# Substitutions in a minibinder against a Nitrososphaera thiamine-binding domain protein

The target was a thiamine-binding protein domain-containing protein from Nitrososphaera.

Target sequence: MAVHAEISVIPVTGSTSMGREVALAFDAIRETKGVKATLTALGTQIEAEDISAVLAAIKAAHAAVKKAGTARIISSVKIDERLDKDQSLEAKVRSVKKRLA

Starting binder sequence: SVLEKAGRPAMEIAKWMKEMHEQGEEVEIEVNIPAELQEYELAVGLNAVYEDEGLSDEVLDELAEYLMDRGFSFNDLFDEAVMEAVEEFLEARQ

Folding the sequences together gives this model.
């Protein structure tokens, strides 16, 4: 798995019921192709092979919660992108080149 | 190219966020970018966000360095302060 992410969907409604929104987001994410979803106390962890799958899952989660409520929501996402060894090596070479210039 | 593939995740994230911003959706993405990639990924993100400006690679690299010197990063691309700094940078070059 090359990409890890965590999503928390935050409804701006004045409601204190976080469980419904988290469940809706989790369902939408686990139904998204190419991702593995793990429910946590604070939200949903997403694992995928590429960033496109993660972004699709995030969009689905945000939309699902928005569709279920009439209120404004804010989706907070943290992405920890692991580069392939080849991509990481080339990025390190570029960083070194820039430092030497 | 191999270099293009190395910057692809940053490009996809920035294009996706630009689209969400334009649609009025409120999604805040925070990307954990290794220190050695910070300036490069910022330049890639700037290219994606300001695609209509047609900026050269040289200008994008200079802009990324300009923003990094001011304490901004890839995660700040849609901050009002960054958008103002980009506008000022580009106006100064005209």

Every structure and binding outcome described here was predicted by computation rather than measured.

## Trial 1: Y40Q

The starting design served as the first template, the running best against which each variant was compared. Its Y40, in helix 2, rested against target R94. Under Y40Q, predicted affinity for the target held steady.

Glutamine only grazed target Q87, and binder L3 and L37 lost their contacts with target R94 and L83, respectively. This packing apparently contributed little. The template was unchanged.

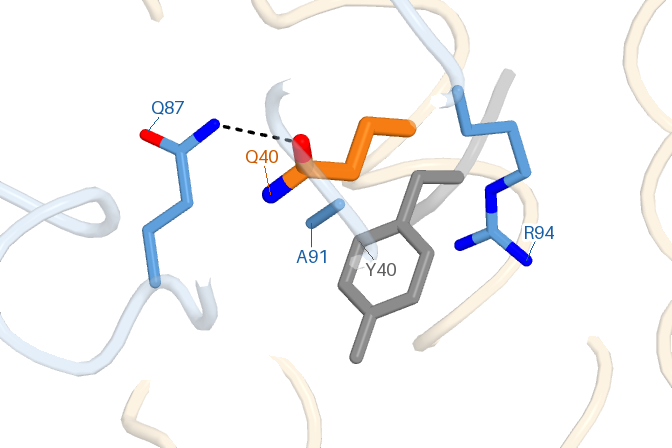
Y40Q near target Q87, A91 and R94, with the old side chain in gray, the new one in orange and target residues in blue. These views use one predicted model apiece and draw its polar contacts as dashes; the text goes by what most predictions agree on, which may be fewer bonds.

## Trial 2: E26V

Binder loop residue E26 formed a salt bridge with target R72, lay against target I74 and hydrogen-bonded backbone to backbone with target S75. The predicted effect of E26V was that binding became neither stronger nor weaker.

Valine gave up the salt bridge but preserved the packing and the backbone bond, suggesting that the charge was dispensable. The substitution was not kept.

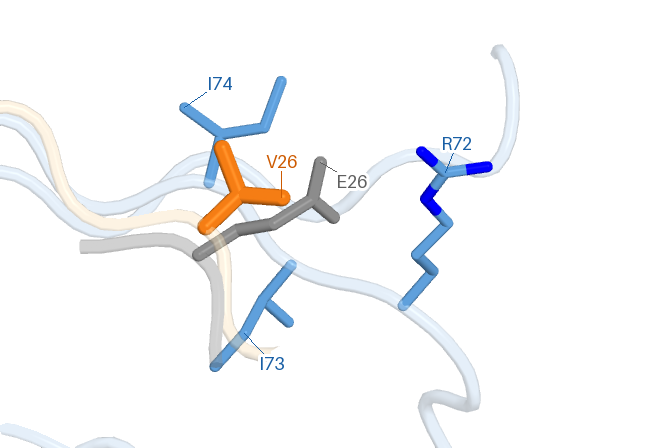
E26V beside target R72, I73 and I74.

## Trial 3: W16I, E26K and L37F

Binder W16, in helix 1, covered target L55, I58 and K59, while L37, in helix 2, touched target L83. Both were replaced along with E26, the partner of target R72. The bottom line on W16I, E26K and L37F was poorer predicted binding.

The binder shifted: I16 did not reach target I58, K26 had no salt bridge and F37 found no stable partner. A smaller side chain on a hydrophobic patch, or a positive charge near arginine, could have hurt, but the combination did not single out a cause. The template stood.

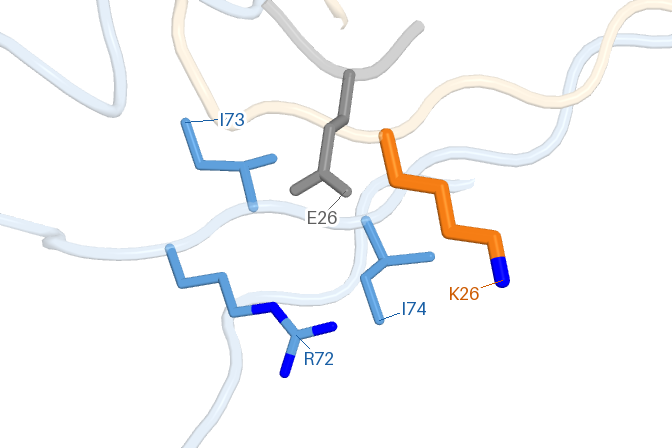
E26K beside target R72, I73 and I74.

## Trial 4: D61Y

In binder helix 3, D61 only brushed target K98. All told, the D61Y variant was predicted to bind the target no differently.

Tyrosine settled against target R94, while binder L3 and Y40 lost touch with that arginine. The design may simply have exchanged one peripheral contact for another, and D61 stayed.

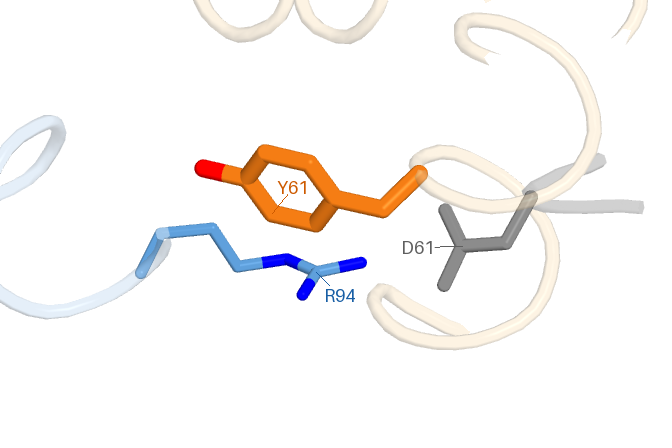
D61Y with target R94.

## Trial 5: E25L

Binder E25, in the loop before strand 1, made a hydrogen bond to target H62 and a salt bridge with target K66. Under E25L, computed affinity went down.

Leucine leaned on target H62 but could make neither polar interaction. With no other contacts changing, those losses were the probable cause. The template kept E25.

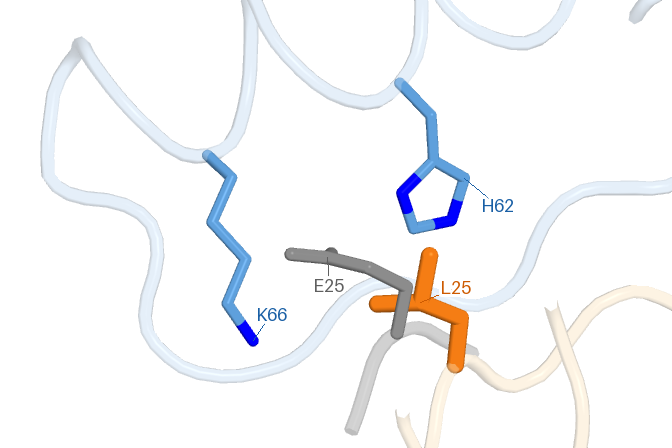
E25L near target H62 and K66.

## Trial 6: Y40E

This substitution put a negative charge in place of binder Y40, which lay against target R94. The expected effect of Y40E was that binding stayed about the same.

Although glutamate can pair with arginine, it made no lasting contact with the target. Opposite charges do not guarantee a salt bridge, and position 40 again seemed to matter little. The template was retained.

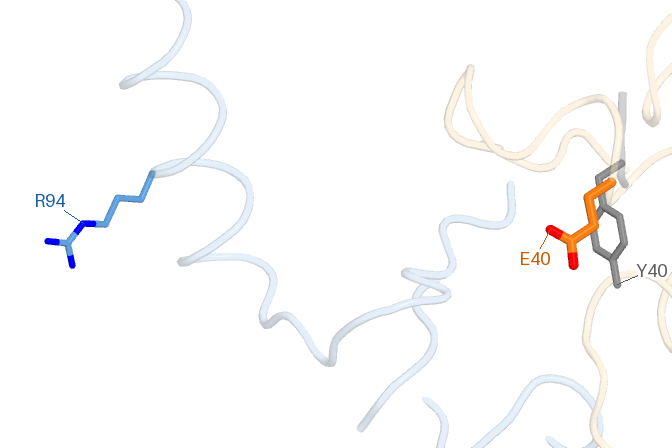
Y40E with target R94.

## Trial 7: E25Y

Here tyrosine replaced binder E25, the polar partner of target H62 and K66. The bottom line on E25Y was much poorer predicted binding.

The binder could not be placed on the target with confidence, so there were no reliable contacts to interpret. Losing the charge while adding a bulky ring was a plausible cause. The variant was set aside.

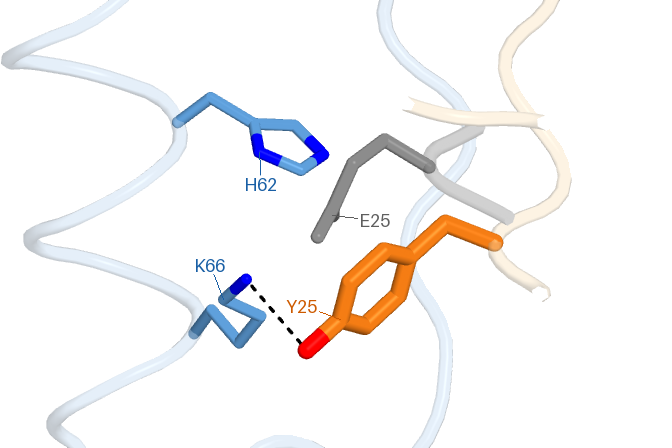
E25Y with target H62 and K66.

## Trial 8: W16F

Binder W16 sat on the target helix bearing L55, I58 and K59, and phenylalanine put a smaller aromatic group there. All told, the W16F variant was predicted to bind more strongly.

F16 kept the same partners. Binder I13 now also reached target I79, and binder V27 reached target I58, although binder L37 and Y40 lost their contacts. The compact nonpolar ring may have covered the patch while letting its neighbors sit closer. This variant became the template.

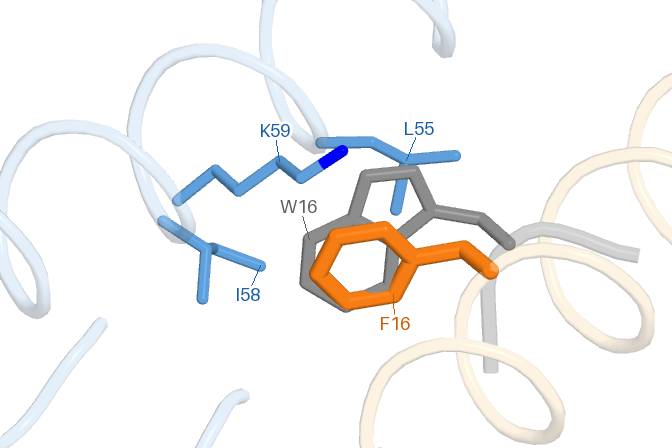
W16F against target L55, I58 and K59.

## Trial 9: V31Y

V31, in binder strand 1, made only glancing contact with target I79. Under V31Y, modelled affinity went up.

The binder repositioned, with Y31 lying against target I79 and hydrogen-bonding to target E81, and binder E30 meeting target K78. Tyrosine's ring and hydroxyl probably suited this mix of nonpolar and polar neighbors. V31Y joined W16F in the template.

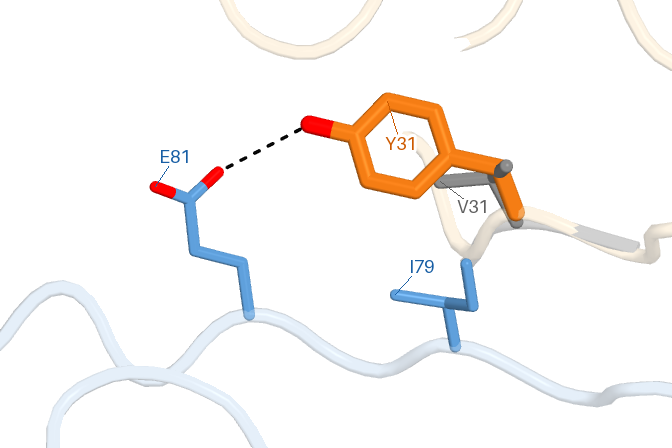
V31Y near target I79 and E81, with the old binder overlaid on the new pose.

## Trial 10: P9Y

P9, in binder helix 1, touched target I51 and E81. The expected effect of P9Y was that binding became neither stronger nor weaker.

In a shifted pose, tyrosine kept those partners, added target V3 and D50, and hydrogen-bonded to the backbone of target I51. Binder R8 gained a salt bridge with target D50, but binder E12 came near that same negative charge and lost its hydrogen bond to target S52. Gains and costs may have cancelled, and the substitution was not adopted.

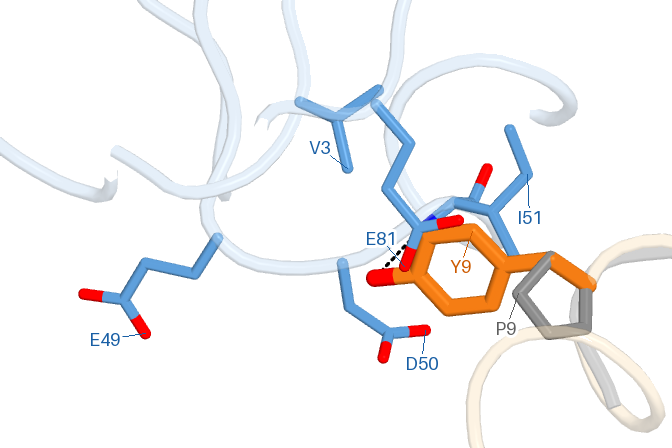
P9Y among target V3, E49, D50, I51 and E81.

## Trial 11: L3W

Binder L3, near the beginning of helix 1, had no consistent target contact in this template. The bottom line on L3W was that predicted binding was unaffected.

Tryptophan found no partner either, so its extra surface presumably had nothing to bury against. L3 remained.

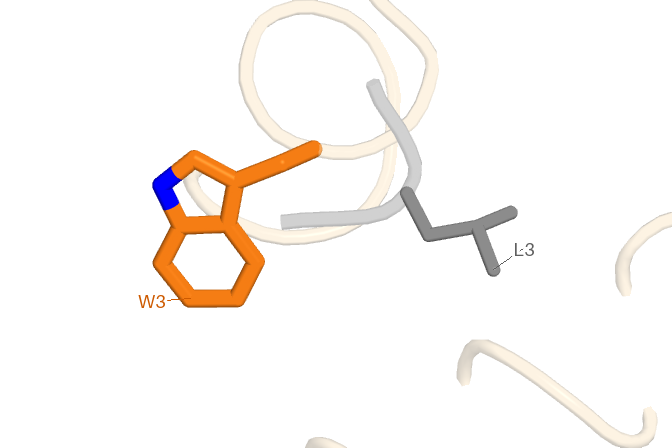
L3W with the old binder overlaid on the new pose and no target residue near enough to draw.

## Trial 12: F16Y

This substitution added a hydroxyl to binder F16, the ring covering target L55, I58 and K59. All told, the F16Y variant was predicted to bind far more weakly.

The binder moved, Y16 touched only target L55, and binder V27 lost target I58. Burying a hydroxyl without a hydrogen-bond partner is costly, which may explain why so small a change disrupted this largely nonpolar site. The template kept F16.

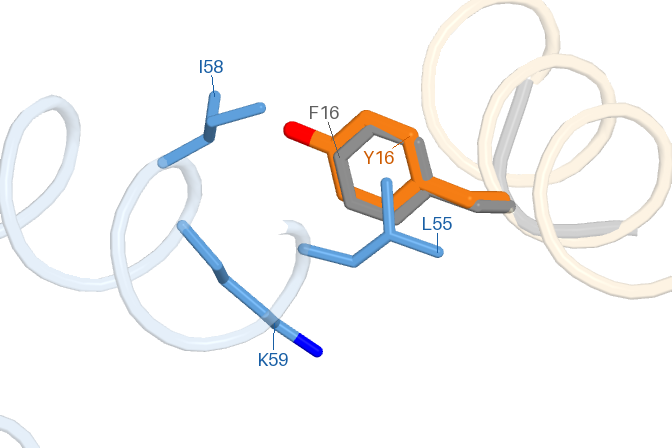
F16Y near target L55, I58 and K59.

## Trial 13: E12Y

E12, in binder helix 1, hydrogen-bonded to target S52. Under E12Y, predicted affinity held steady.

Tyrosine instead rested on target I51, the pose shifted, and binder E30 parted from target K78. The new packing may have roughly offset the losses. E12 was retained.

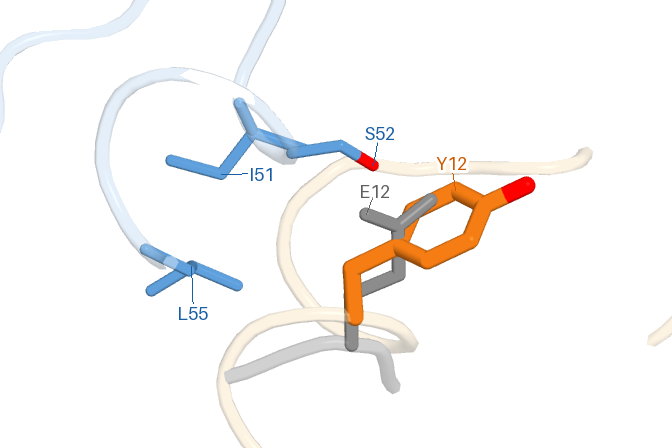
E12Y near target I51, S52 and L55.

## Trial 14: E25D

Aspartate shortened binder E25, the partner of target H62 and K66, by one carbon while preserving its charge. The predicted effect of E25D was that binding got weaker.

The salt bridge to target K66 survived, but the hydrogen bond to target H62 did not. The binder also shifted, and its Y31 lost the hydrogen bond to target E81. In this template, reach apparently mattered as well as charge. The variant was not carried forward.

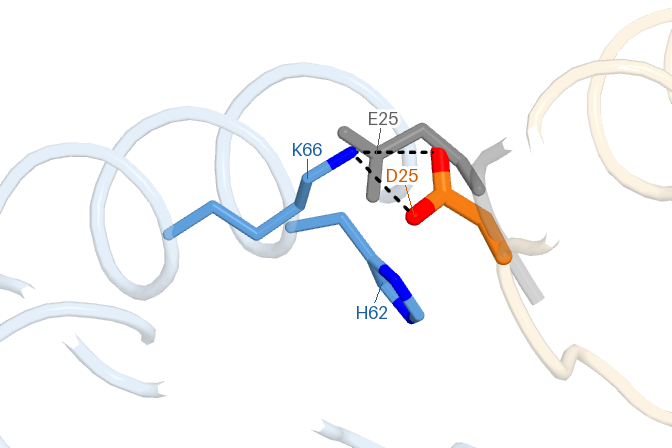
E25D near target H62 and K66.

## Trial 15: P9D, E25D and Y31V

Binder P9 touched target I51 and E81, binder E25 engaged target H62 and K66, and binder Y31 spanned target I79 and E81. The first two became aspartate and the third returned to valine. The bottom line on P9D, E25D and Y31V together was improved predicted binding.

D9 kept proline's partners despite the like charge of target E81. D25 held the salt bridge to target K66 and lay against target H62, while V31 rested on target I79. In helix 1, binder K5 gained a salt bridge with target E81, and binder V2 and K5 both met target L83. Binder V27 and E30 lost some packing.

The new helix contacts may have helped, but no single substitution could be credited. E25D alone had been unfavorable, and tyrosine had earlier outranked valine at position 31, so the effects may have depended on one another. This variant became the template.

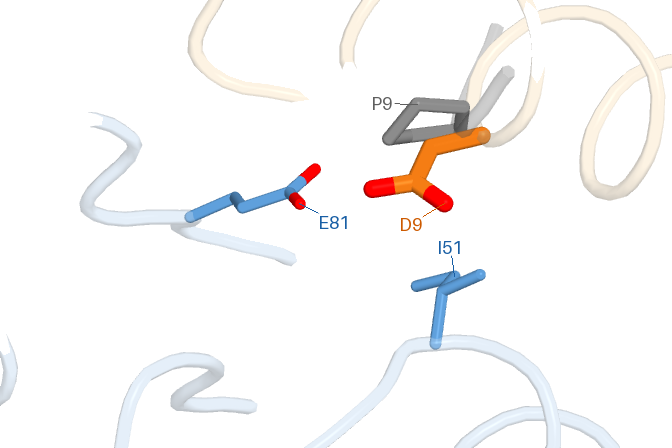
P9D beside target I51 and E81.

## Trial 16: E19P

E19, in binder helix 1, formed a salt bridge with target K59. All told, the E19P variant was predicted to bind much more weakly.

Proline made no stable target contact. Binder F16 and M20 also lost target K59, and binder K5 lost its salt bridge with target E81. Proline lacks the backbone NH that helical hydrogen bonding needs, so it probably disturbed the helix as well as removing a charge pair. The template kept E19.

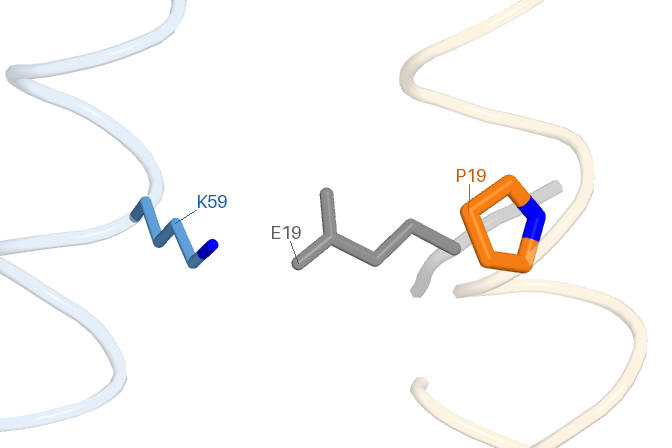
E19P with target K59.

## Trial 17: D9R

Binder D9 touched target I51 and sat close to the negative charge of target E81. Under D9R, computed affinity stayed level.

Arginine formed a salt bridge with target E81 and contacted target I51 and L83. However, binder K5 lost its own bridge to that glutamate, and binder M20 lost target K59. One charge pair seemed merely to have replaced another, and the template was unchanged.

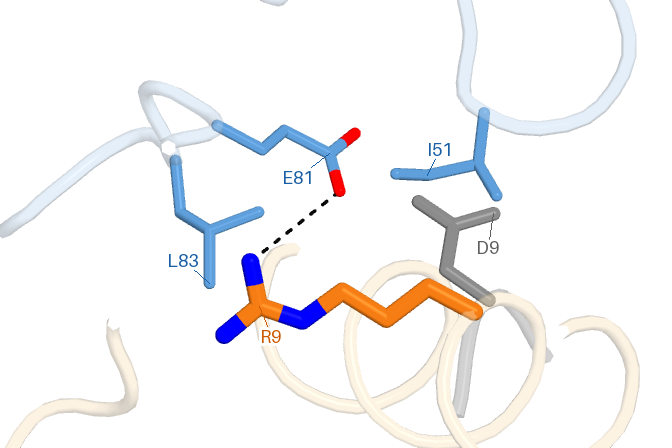
D9R near target I51, E81 and L83, with the old binder overlaid on the new pose.

## The final design

The best design overall was the template from trial 15, which differed from the start by P9D, W16F and E25D. Its predicted binding was far better than the start's, and its interface was modelled with confidence.

Final binder sequence: SVLEKAGRDAMEIAKFMKEMHEQGDEVEIEVNIPAELQEYELAVGLNAVYEDEGLSDEVLDELAEYLMDRGFSFNDLFDEAVMEAVEEFLEARQ

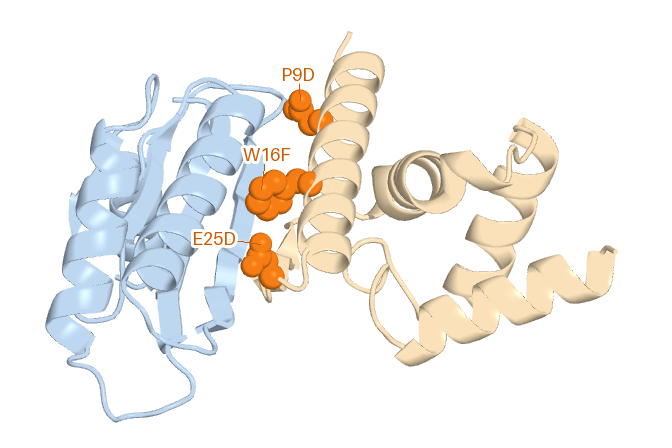
The whole final complex, with the target in pale blue, the binder in pale orange and the side chains that differ from the start as orange spheres.

## What this target wants from a binder

The predictions favored a binder that paired with a target strand and laid a helix across the neighboring surface. Binder positions 26, 28, 30 and 32 made backbone hydrogen bonds along target S75, V77 and I79, with the nonpolar binder residues V27, I29 and V31 packing in between. Tyrosine at 31 helped in one template, although the best design used valine.

The clearest side-chain preferences were for phenylalanine at binder position 16, against target L55, I58 and K59, and an acid at binder position 25, facing target H62 and K66. Glutamate beat aspartate there in a direct comparison, and aspartate was favored only alongside other substitutions. At binder position 19, a helix-compatible glutamate paired with target K59.

The predictions argued against tyrosine at 16, leucine or tyrosine at 25, and proline at 19. The single substitutions tried at binder positions 3, 9, 12, 26, 40 and 61 made little difference, even when they brought new contacts.